The target was gluconokinase from Actinomycetes.

Target sequence: MTAQASGTTSTPTVRHIVCMGVSGTGKSVVGEYLAAELGAVFADADSFHPQANKAKMAAGIPLTDEDRWPWLENLRQWIADQDKDGVTTVLACSALKRSYRDILAAGAEGVFFLHLVASKAITAERMNARAGHFMPASLLDSQLATLEDLDDDEFGEEVSNNGSLEQTQASALRSIAEHSPEATP

Starting binder: PALDRPDPETDEETEEYVDELMRRLLEEGTITDKEFLSDFLRLYVKFPELHRRTYGIDSPDDIFP

In silico complex, binder last:
């Protein structure tokens, strides 16, 4: 009925998902759920660090952006390799800066950034409820200061994690379905 | 290491180590944020699943944006 917009495809369909966001937003838990529901392959971005980065982290030395570029390239390549095999991926990765997201998005068409967002108050409450194992407030503040929200020209959507995990999972699936309309009646 | 003790060898010992780090940071003020982050990162490499399940850190990227 509606004319196909194949000549002006400004909104790709979801082929790969990056679960992004600051600490405590459930990137891995939601990402694993999505992979199971979609029949996709799940990966945690941390498993892609080159040995040099692992050595620095094992010595307690923070990574620089120069350290991050090879790691982000490994992730981009992994997405590209899976896409060539027709395999949908879900990646848990903070991806806080636009420049990081640009590298990941270059791996394939249809790399969708699912930004899990919780209010600062709810994030702090959840961190306090973990049996007194506080994260220092400076870590959360540093992540929030670093976070560059999704731009209007990025393929992605914010999904609230202010409610229950089940509500967040349902919202995440709905967001993906809305960007993959061919399967919906 | 921010604590003058040997590195933990089990998840339970790591949890106790991190509890002491938190106490020293938040209650005593005897370690800095940087000392906490350095030890926490080092232990995360050794015990990544404990960090995810217990402390809500999904990855080392969350520590070093």
């Amino acid at each position: 009925m509606t004319a196909q917009a194949s000549g002006t495809t400004s909104t790709p369909t979801v082929r790969h998902i990056v679960c992004m966001g600051v600490s405590g937003t459930g990137k891995s838990v939601v990402g694993e759920y999505l992979a199971a529901e979609l029949g996709a392959v799940f990966a945690d971005a941390d498993s892609f660090h080159p040995q040099a980065n692992k050595a620095k982290m094992a010595a307690g030395i923070p990574l620089t952006d120069e350290d991050r570029w090879p790691w982000l390239e490994n992730l981009r390549q992994w997405i590209a390799d899976q896409d060539k095999d027709g395999v949908t991926t879900v990646l848990a990765c903070s991806a806080l800066k636009r420049s990081y997201r640009d590298i990941l998005a270059a791996g394939a068409e249809g790399v969708f950034f699912l930004h899990l967002v919780a209010s600062k108050a709810i994030t702090a409450e959840r961190m306090n409820a973990r049996a007194g194992h506080f994260m220092p407030a400076s870590l959360l503040d540093s992540q929030l200061a670093t976070l560059e929200d999704l731009d209007d020209d990025e393929f992605g959507e914010e999904v609230s994690n202010n409610g229950s995990l089940e509500q967040t999972q349902a919202s995440a699936l709905r967001s993906i379905a809305e960007h993959s309309p061919e399967a919906t009646p | 290491p921010a604590l003058d003790r040997p590195d933990p060898e089990t998840d339970e010992e790591t949890e106790e180590y991190v509890d002491e780090l938190m106490r020293r940071l938040l209650e005593e003020g005897t370690i800095t944020d940087k000392e906490f982050l350095s030890d926490f990162l080092r232990l995360y490499v050794k015990f990544p699943e404990l960090h995810r399940r217990t402390y809500g850190i999904d990855s080392p990227d969350d520590i070093f944006p």

None of these binders was made or assayed; all structures and binding effects are computed predictions.

## Step 1: D19E

For binding to the target, D19E was predicted to be harmful. The replacement lengthened an acidic side chain in the binder's first helix. Neither the starting design nor the variant could be placed reliably on the target, so no contact explained the result.

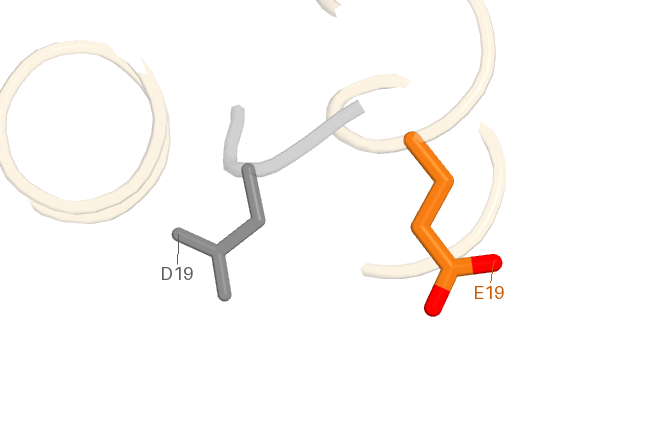
D19E, with the old binder laid onto the new pose, the old side chain gray and the new one orange; target residues, blue in close-ups, are too distant to appear here. Throughout, dashed lines are the polar contacts of just the one model drawn; some don't hold up in repeat predictions, and the text doesn't count them.

## Step 2: L26V/Y55F

Mutant L26V/Y55F showed diminished predicted binding. It put a shorter, branched side chain in helix 1 and removed a hydroxyl from helix 3. The binding mode remained uncertain, and the two effects could not be separated.

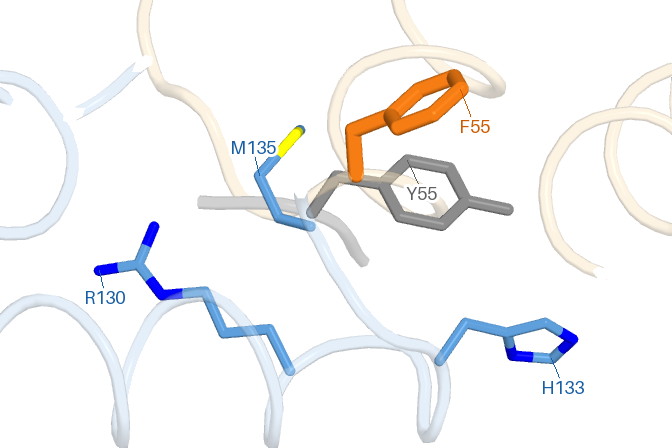
Y55F with target Arg130, His133 and Met135.

## Step 3: D19H/D58Q

In the D19H/D58Q variant, the modelled interaction with the target was weakened. The binder gave up negative charges in helix 1 and in a loop, but without a dependable model of the complex, neither could be tied to a target partner.

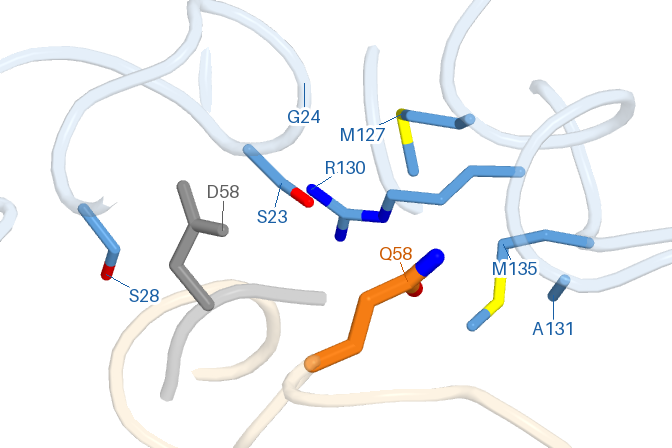
D58Q with target residues including Ser23, Gly24, Ser28 and Arg130.

## Step 4: Y55K/D62M

For predicted binding, Y55K/D62M was essentially inconsequential. Lysine replaced an aromatic ring in helix 3, and methionine replaced a loop carboxylate. The binder's position was still unresolved, and the replacements may have been individually neutral or may have offset each other. Neither was kept.

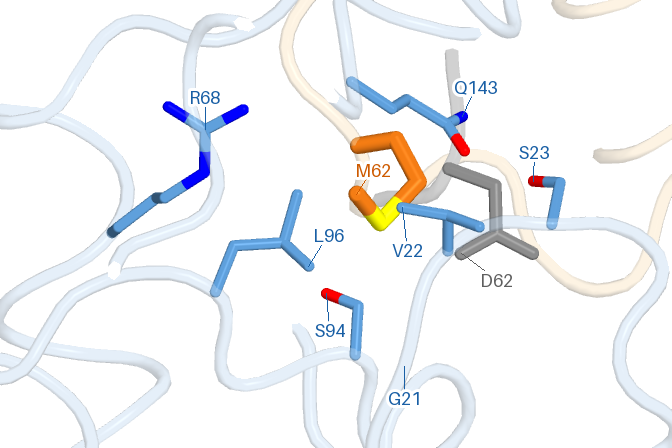
D62M with target residues including Ser23, Arg68, Ser94 and Gln143.

## Step 5: P60K

Mutant P60K had diminished computed binding. A proline, which restricts the backbone, gave way to a long, positively charged lysine in a binder loop. There were no trustworthy contacts to account for the decline.

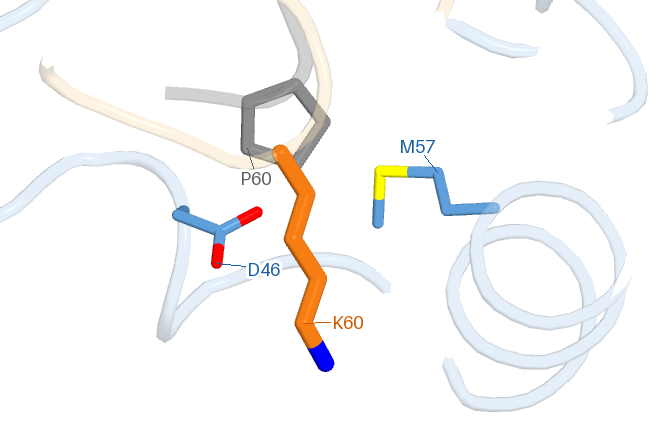
P60K with target Asp46 and Met57.

## Step 6: I57F

In the I57F variant, the predicted interaction was weakened. This loop position stayed hydrophobic but became larger and aromatic. Neither version docked convincingly, which left the cause open.

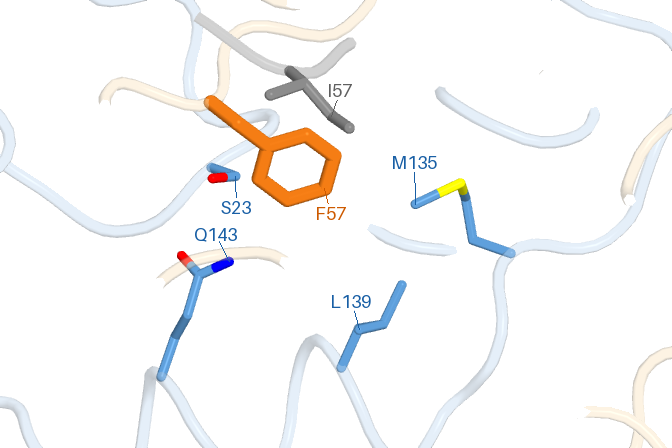
I57F with target Ser23, Met135, Leu139 and Gln143.

## Step 7: R42Y

For binding to the target, R42Y was computed to be harmful. It exchanged a positive charge in helix 2 for a neutral aromatic side chain, again with no reliable interface to interpret. The starting design remained the current lead.

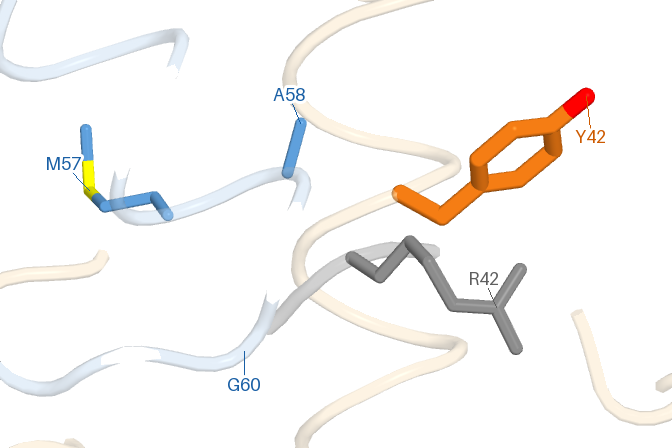
R42Y with target Met57, Ala58 and Gly60.

## Step 8: L37F

Mutant L37F showed greatly enhanced predicted binding and became the current lead. With leucine at this helix 2 position, the binder had lacked a well-defined place on the target. It now had one, with Phe37 resting against target Pro136, Ser138 and Leu139, where a loop leads into a helix. The larger side chain probably reached this partly hydrophobic surface better than leucine could.

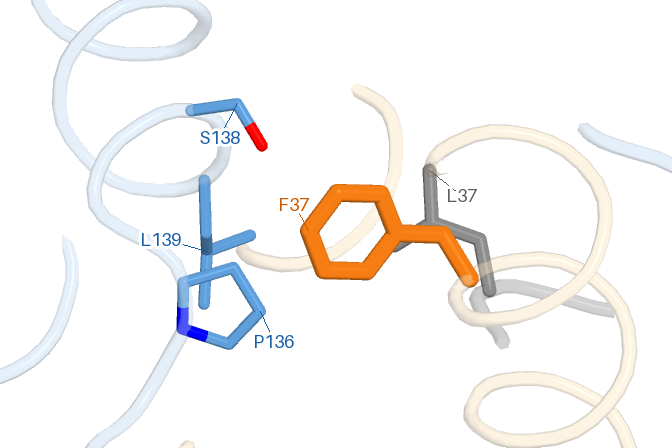
L37F with target Pro136, Ser138 and Leu139.

## Step 9: D33E/F40Y

In the D33E/F40Y variant, the modelled interaction was weaker than in the current lead. Both helix 2 positions kept their partners: Glu33 hydrogen-bonded to target Ser138, and Tyr40 lay against target Met135.

Elsewhere, binder Met22 and Phe36 gained packing with target Phe134 and Met135, respectively. However, binder Phe37 left target Ser138, the Gly56 backbone lost its hydrogen bond to target Ser23, and Asp61 lost its salt bridge with target Arg68. The longer side chains may have shifted the binder at the expense of its loop, though neither could be singled out.

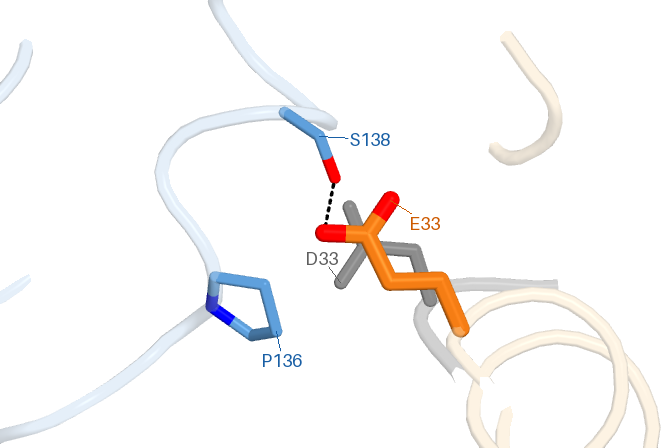
D33E with target Pro136 and Ser138.

## Step 10: M22R/P60A

For predicted binding, M22R/P60A was highly beneficial, and both replacements joined L37F in the current lead. In helix 1, Met22 had packed against target His133 and Met135, whereas Arg22 only grazed target Phe134. In the loop, Pro60 had leaned on target Asp46 and Met57, whereas Ala60 hydrogen-bonded to Asp46 through its backbone.

Binder Arg52 and Tyr55 gained packing with target Ser28 and His133, respectively, and Asp58 gained a hydrogen bond to the backbone of target Lys27. In exchange, binder Phe37 lost contact with target Ser138, and the backbones of Thr54 and Gly56 lost hydrogen bonds to target Ala131 and Ser23. Unlike proline, alanine has a backbone NH to offer a carboxylate, which may have helped seat the loop, but its contribution was not isolated from that of M22R.

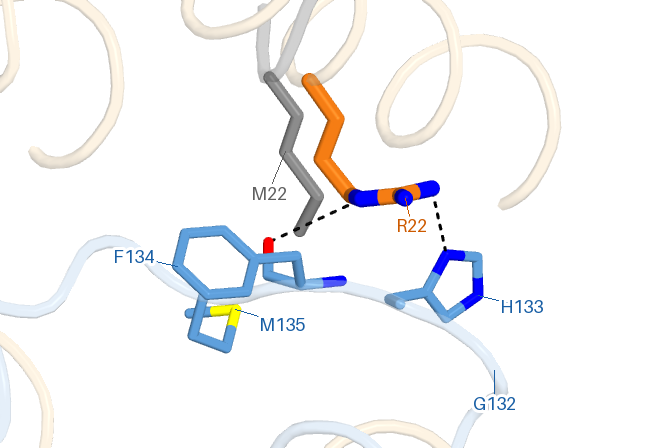
M22R with target Gly132, His133, Phe134 and Met135.

## Step 11: F64Y

In the F64Y variant, the computed interaction was weakened. Like Phe64, this loop tyrosine packed against target Pro62 and hydrogen-bonded through its backbone to target Arg68. The backbone of binder Pro65 gained a bond to that arginine, while that of Asp62 lost its bond to target Ser23. Binder Asp58 switched from the side chain of target Ser28 to its backbone. The added hydroxyl found no partner and may have disturbed the loop's fit.

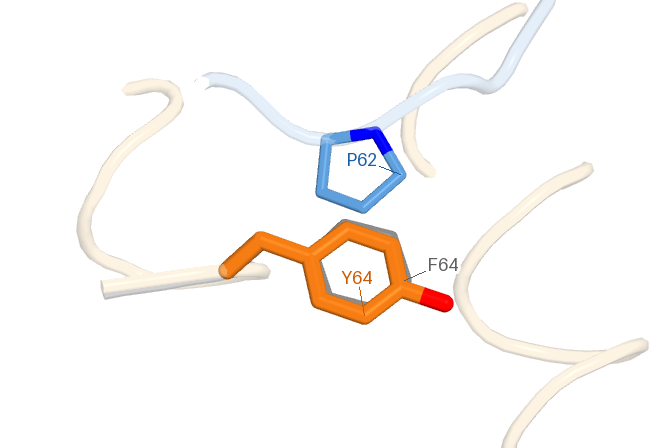
F64Y with target Pro62.

## Step 12: Y55D

Mutant Y55D showed sharply diminished predicted binding. The Tyr55 ring in helix 3 had lain against target His133, which the aspartate hardly reached. Binder Arg52 also lost its packing with target Ser28, and Asp58 and Ser59 lost hydrogen bonds to target Ser28 and Ser94, respectively. A short, acidic side chain seemingly could not support helix 3 and the following loop in the same arrangement.

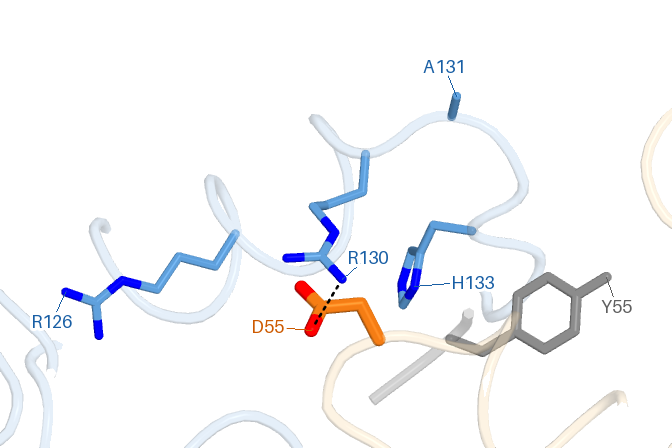
Y55D with target Arg126, Arg130, Ala131 and His133.

## Step 13: L41V

In the L41V variant, the predicted interaction was greatly weakened. Leu41 in helix 2 had nestled against target Met57 and Gly60; with valine, the binder could no longer be positioned with confidence. Valine is shorter and branches next to the backbone, so it probably both fitted this surface less well and gave the helix less support.

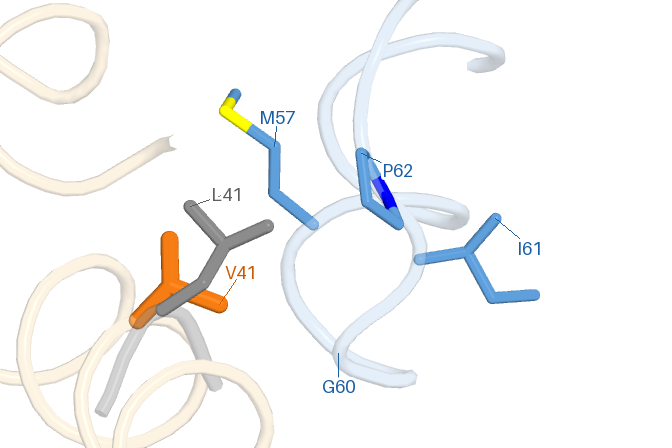
L41V with target Met57, Gly60, Ile61 and Pro62.

## Step 14: L41I

For modelled binding, L41I was harmful. Ile41 retained leucine's contacts with target Met57 and Gly60, and binder Ala60 gained packing with that methionine. However, binder Asp19 lost its hydrogen bond to target His133, Tyr55 came away from the same histidine, and Val45 left target Ala58. Isoleucine has leucine's size but valine's early branching, so its intermediate result suggested that both volume and shape mattered.

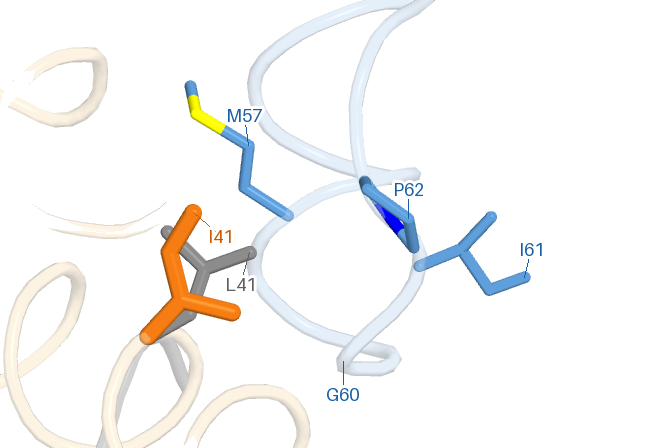
L41I with target Met57, Gly60, Ile61 and Pro62.

## Step 15: A60L

Mutant A60L had greatly diminished computed binding. Leu60 kept the loop's backbone hydrogen bond to target Asp46 and added packing against target Asp46 and Met57. Yet binder Asp19 and Tyr55 lost their contacts with target His133, and Asp58 lost its hydrogen bond to target Ser28. Bulk here probably pushed other parts of the binder out of place, a reading consistent with the earlier results for lysine and alanine.

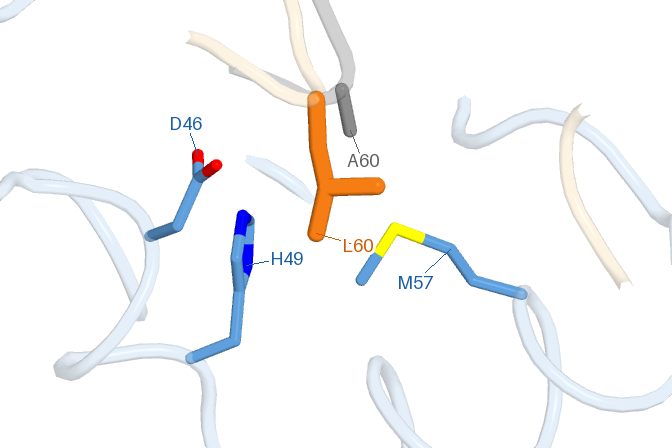
A60L with target Asp46, His49 and Met57.

## Step 16: G56Q/P65G

In the G56Q/P65G variant, the modelled interaction was much weaker. Loop residue Gly56 had only skimmed target Gly24 and Arg130, while Gln56 formed a backbone-to-backbone hydrogen bond with Gly24. The terminal Pro65 had packed against target Ser142, Gln143 and Thr146, while Gly65 merely brushed target Arg68, Leu96, Gln143 and Thr146.

Binder Asp58 gained a hydrogen bond to the backbone of target Ser28, and Ala60 gained packing with target Met57, but Asp19 lost its bond to target His133. Losing the proline ring may have outweighed the gains, although G56Q could also have been responsible.

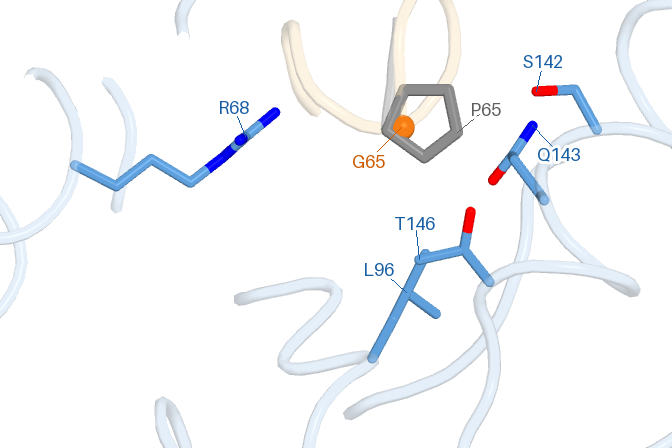
P65G with target Arg68, Leu96, Ser142, Gln143 and Thr146.

## Step 17: F37R

For binding to the target, F37R was predicted to be beneficial, and it was carried into the current lead. Phe37 had packed against target Pro136 and Leu139. Arg37 kept the Leu139 contact and added a hydrogen bond to target Ser142. Its long stem apparently supplied reach and packing as the ring had, while its polar tip suited the serine hydroxyl.

Binder Leu26, Ser38 and Phe40 also gained packing with target Pro136, Gly60 and Leu139, respectively. The improvement came despite the loss of contacts from binder Tyr55 to target His133, from Asp58 to the backbone of target Lys27, and from the Asp61 backbone to target Gln143.

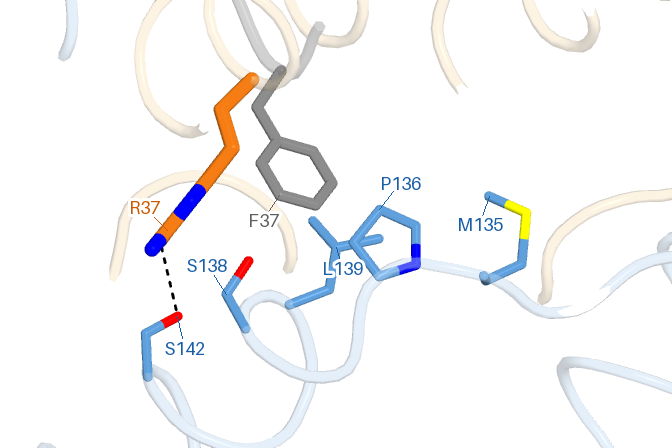
F37R with target Met135, Pro136, Ser138, Leu139 and Ser142.

## The resulting design

The best design carried M22R/L37R/P60A relative to the start. It had a confidently modelled interface and far better predicted binding.

Final binder: PALDRPDPETDEETEEYVDELRRRLLEEGTITDKEFRSDFLRLYVKFPELHRRTYGIDSADDIFP

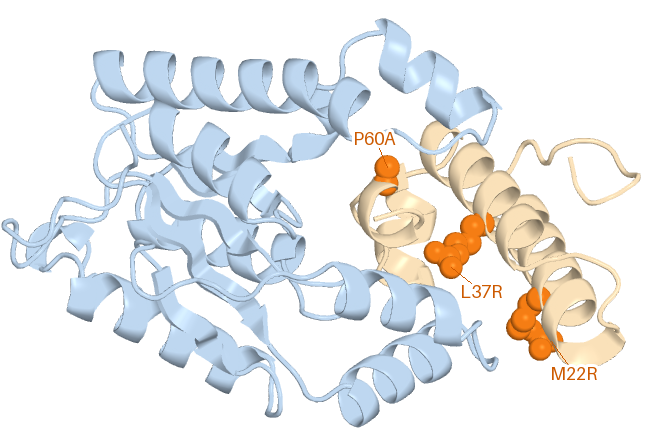
The whole final complex, with the target pale blue, the binder pale orange and the side chains of M22R/L37R/P60A as orange spheres.

## What the target wants from a binder

In binder helix 2, the predictions favored a long side chain at position 37, best of all arginine, which reached both target Leu139 and Ser142. They also favored leucine at 41, against target Met57 and Gly60. Binder Leu25, Leu26, Phe36 and Phe40 covered the hydrophobic patch around target Met135 and Pro136. Tyrosine was preferred over aspartate at 55, where it finally lay against target Ala131 and Met135.

In the binder's C-terminal loop, the predictions favored a small residue at 60 with its backbone free to bond to target Asp46, although alanine's gain over proline was seen only alongside Arg22. Acidic residues complemented the target's positive charges: binder Asp58 and Asp62 paired with target Lys27, and Asp61 with target Arg68. Binder Phe64 packed against target Pro62, and Pro65 against target Ser142, Gln143 and Thr146.

The predictions disfavored valine or isoleucine at 41, aspartate at 55, bulky residues at 60 and an added hydroxyl at 64, as well as the pairs D33E/F40Y and G56Q/P65G. Keeping or adding contacts at the replaced residue was often not enough when contacts elsewhere were lost.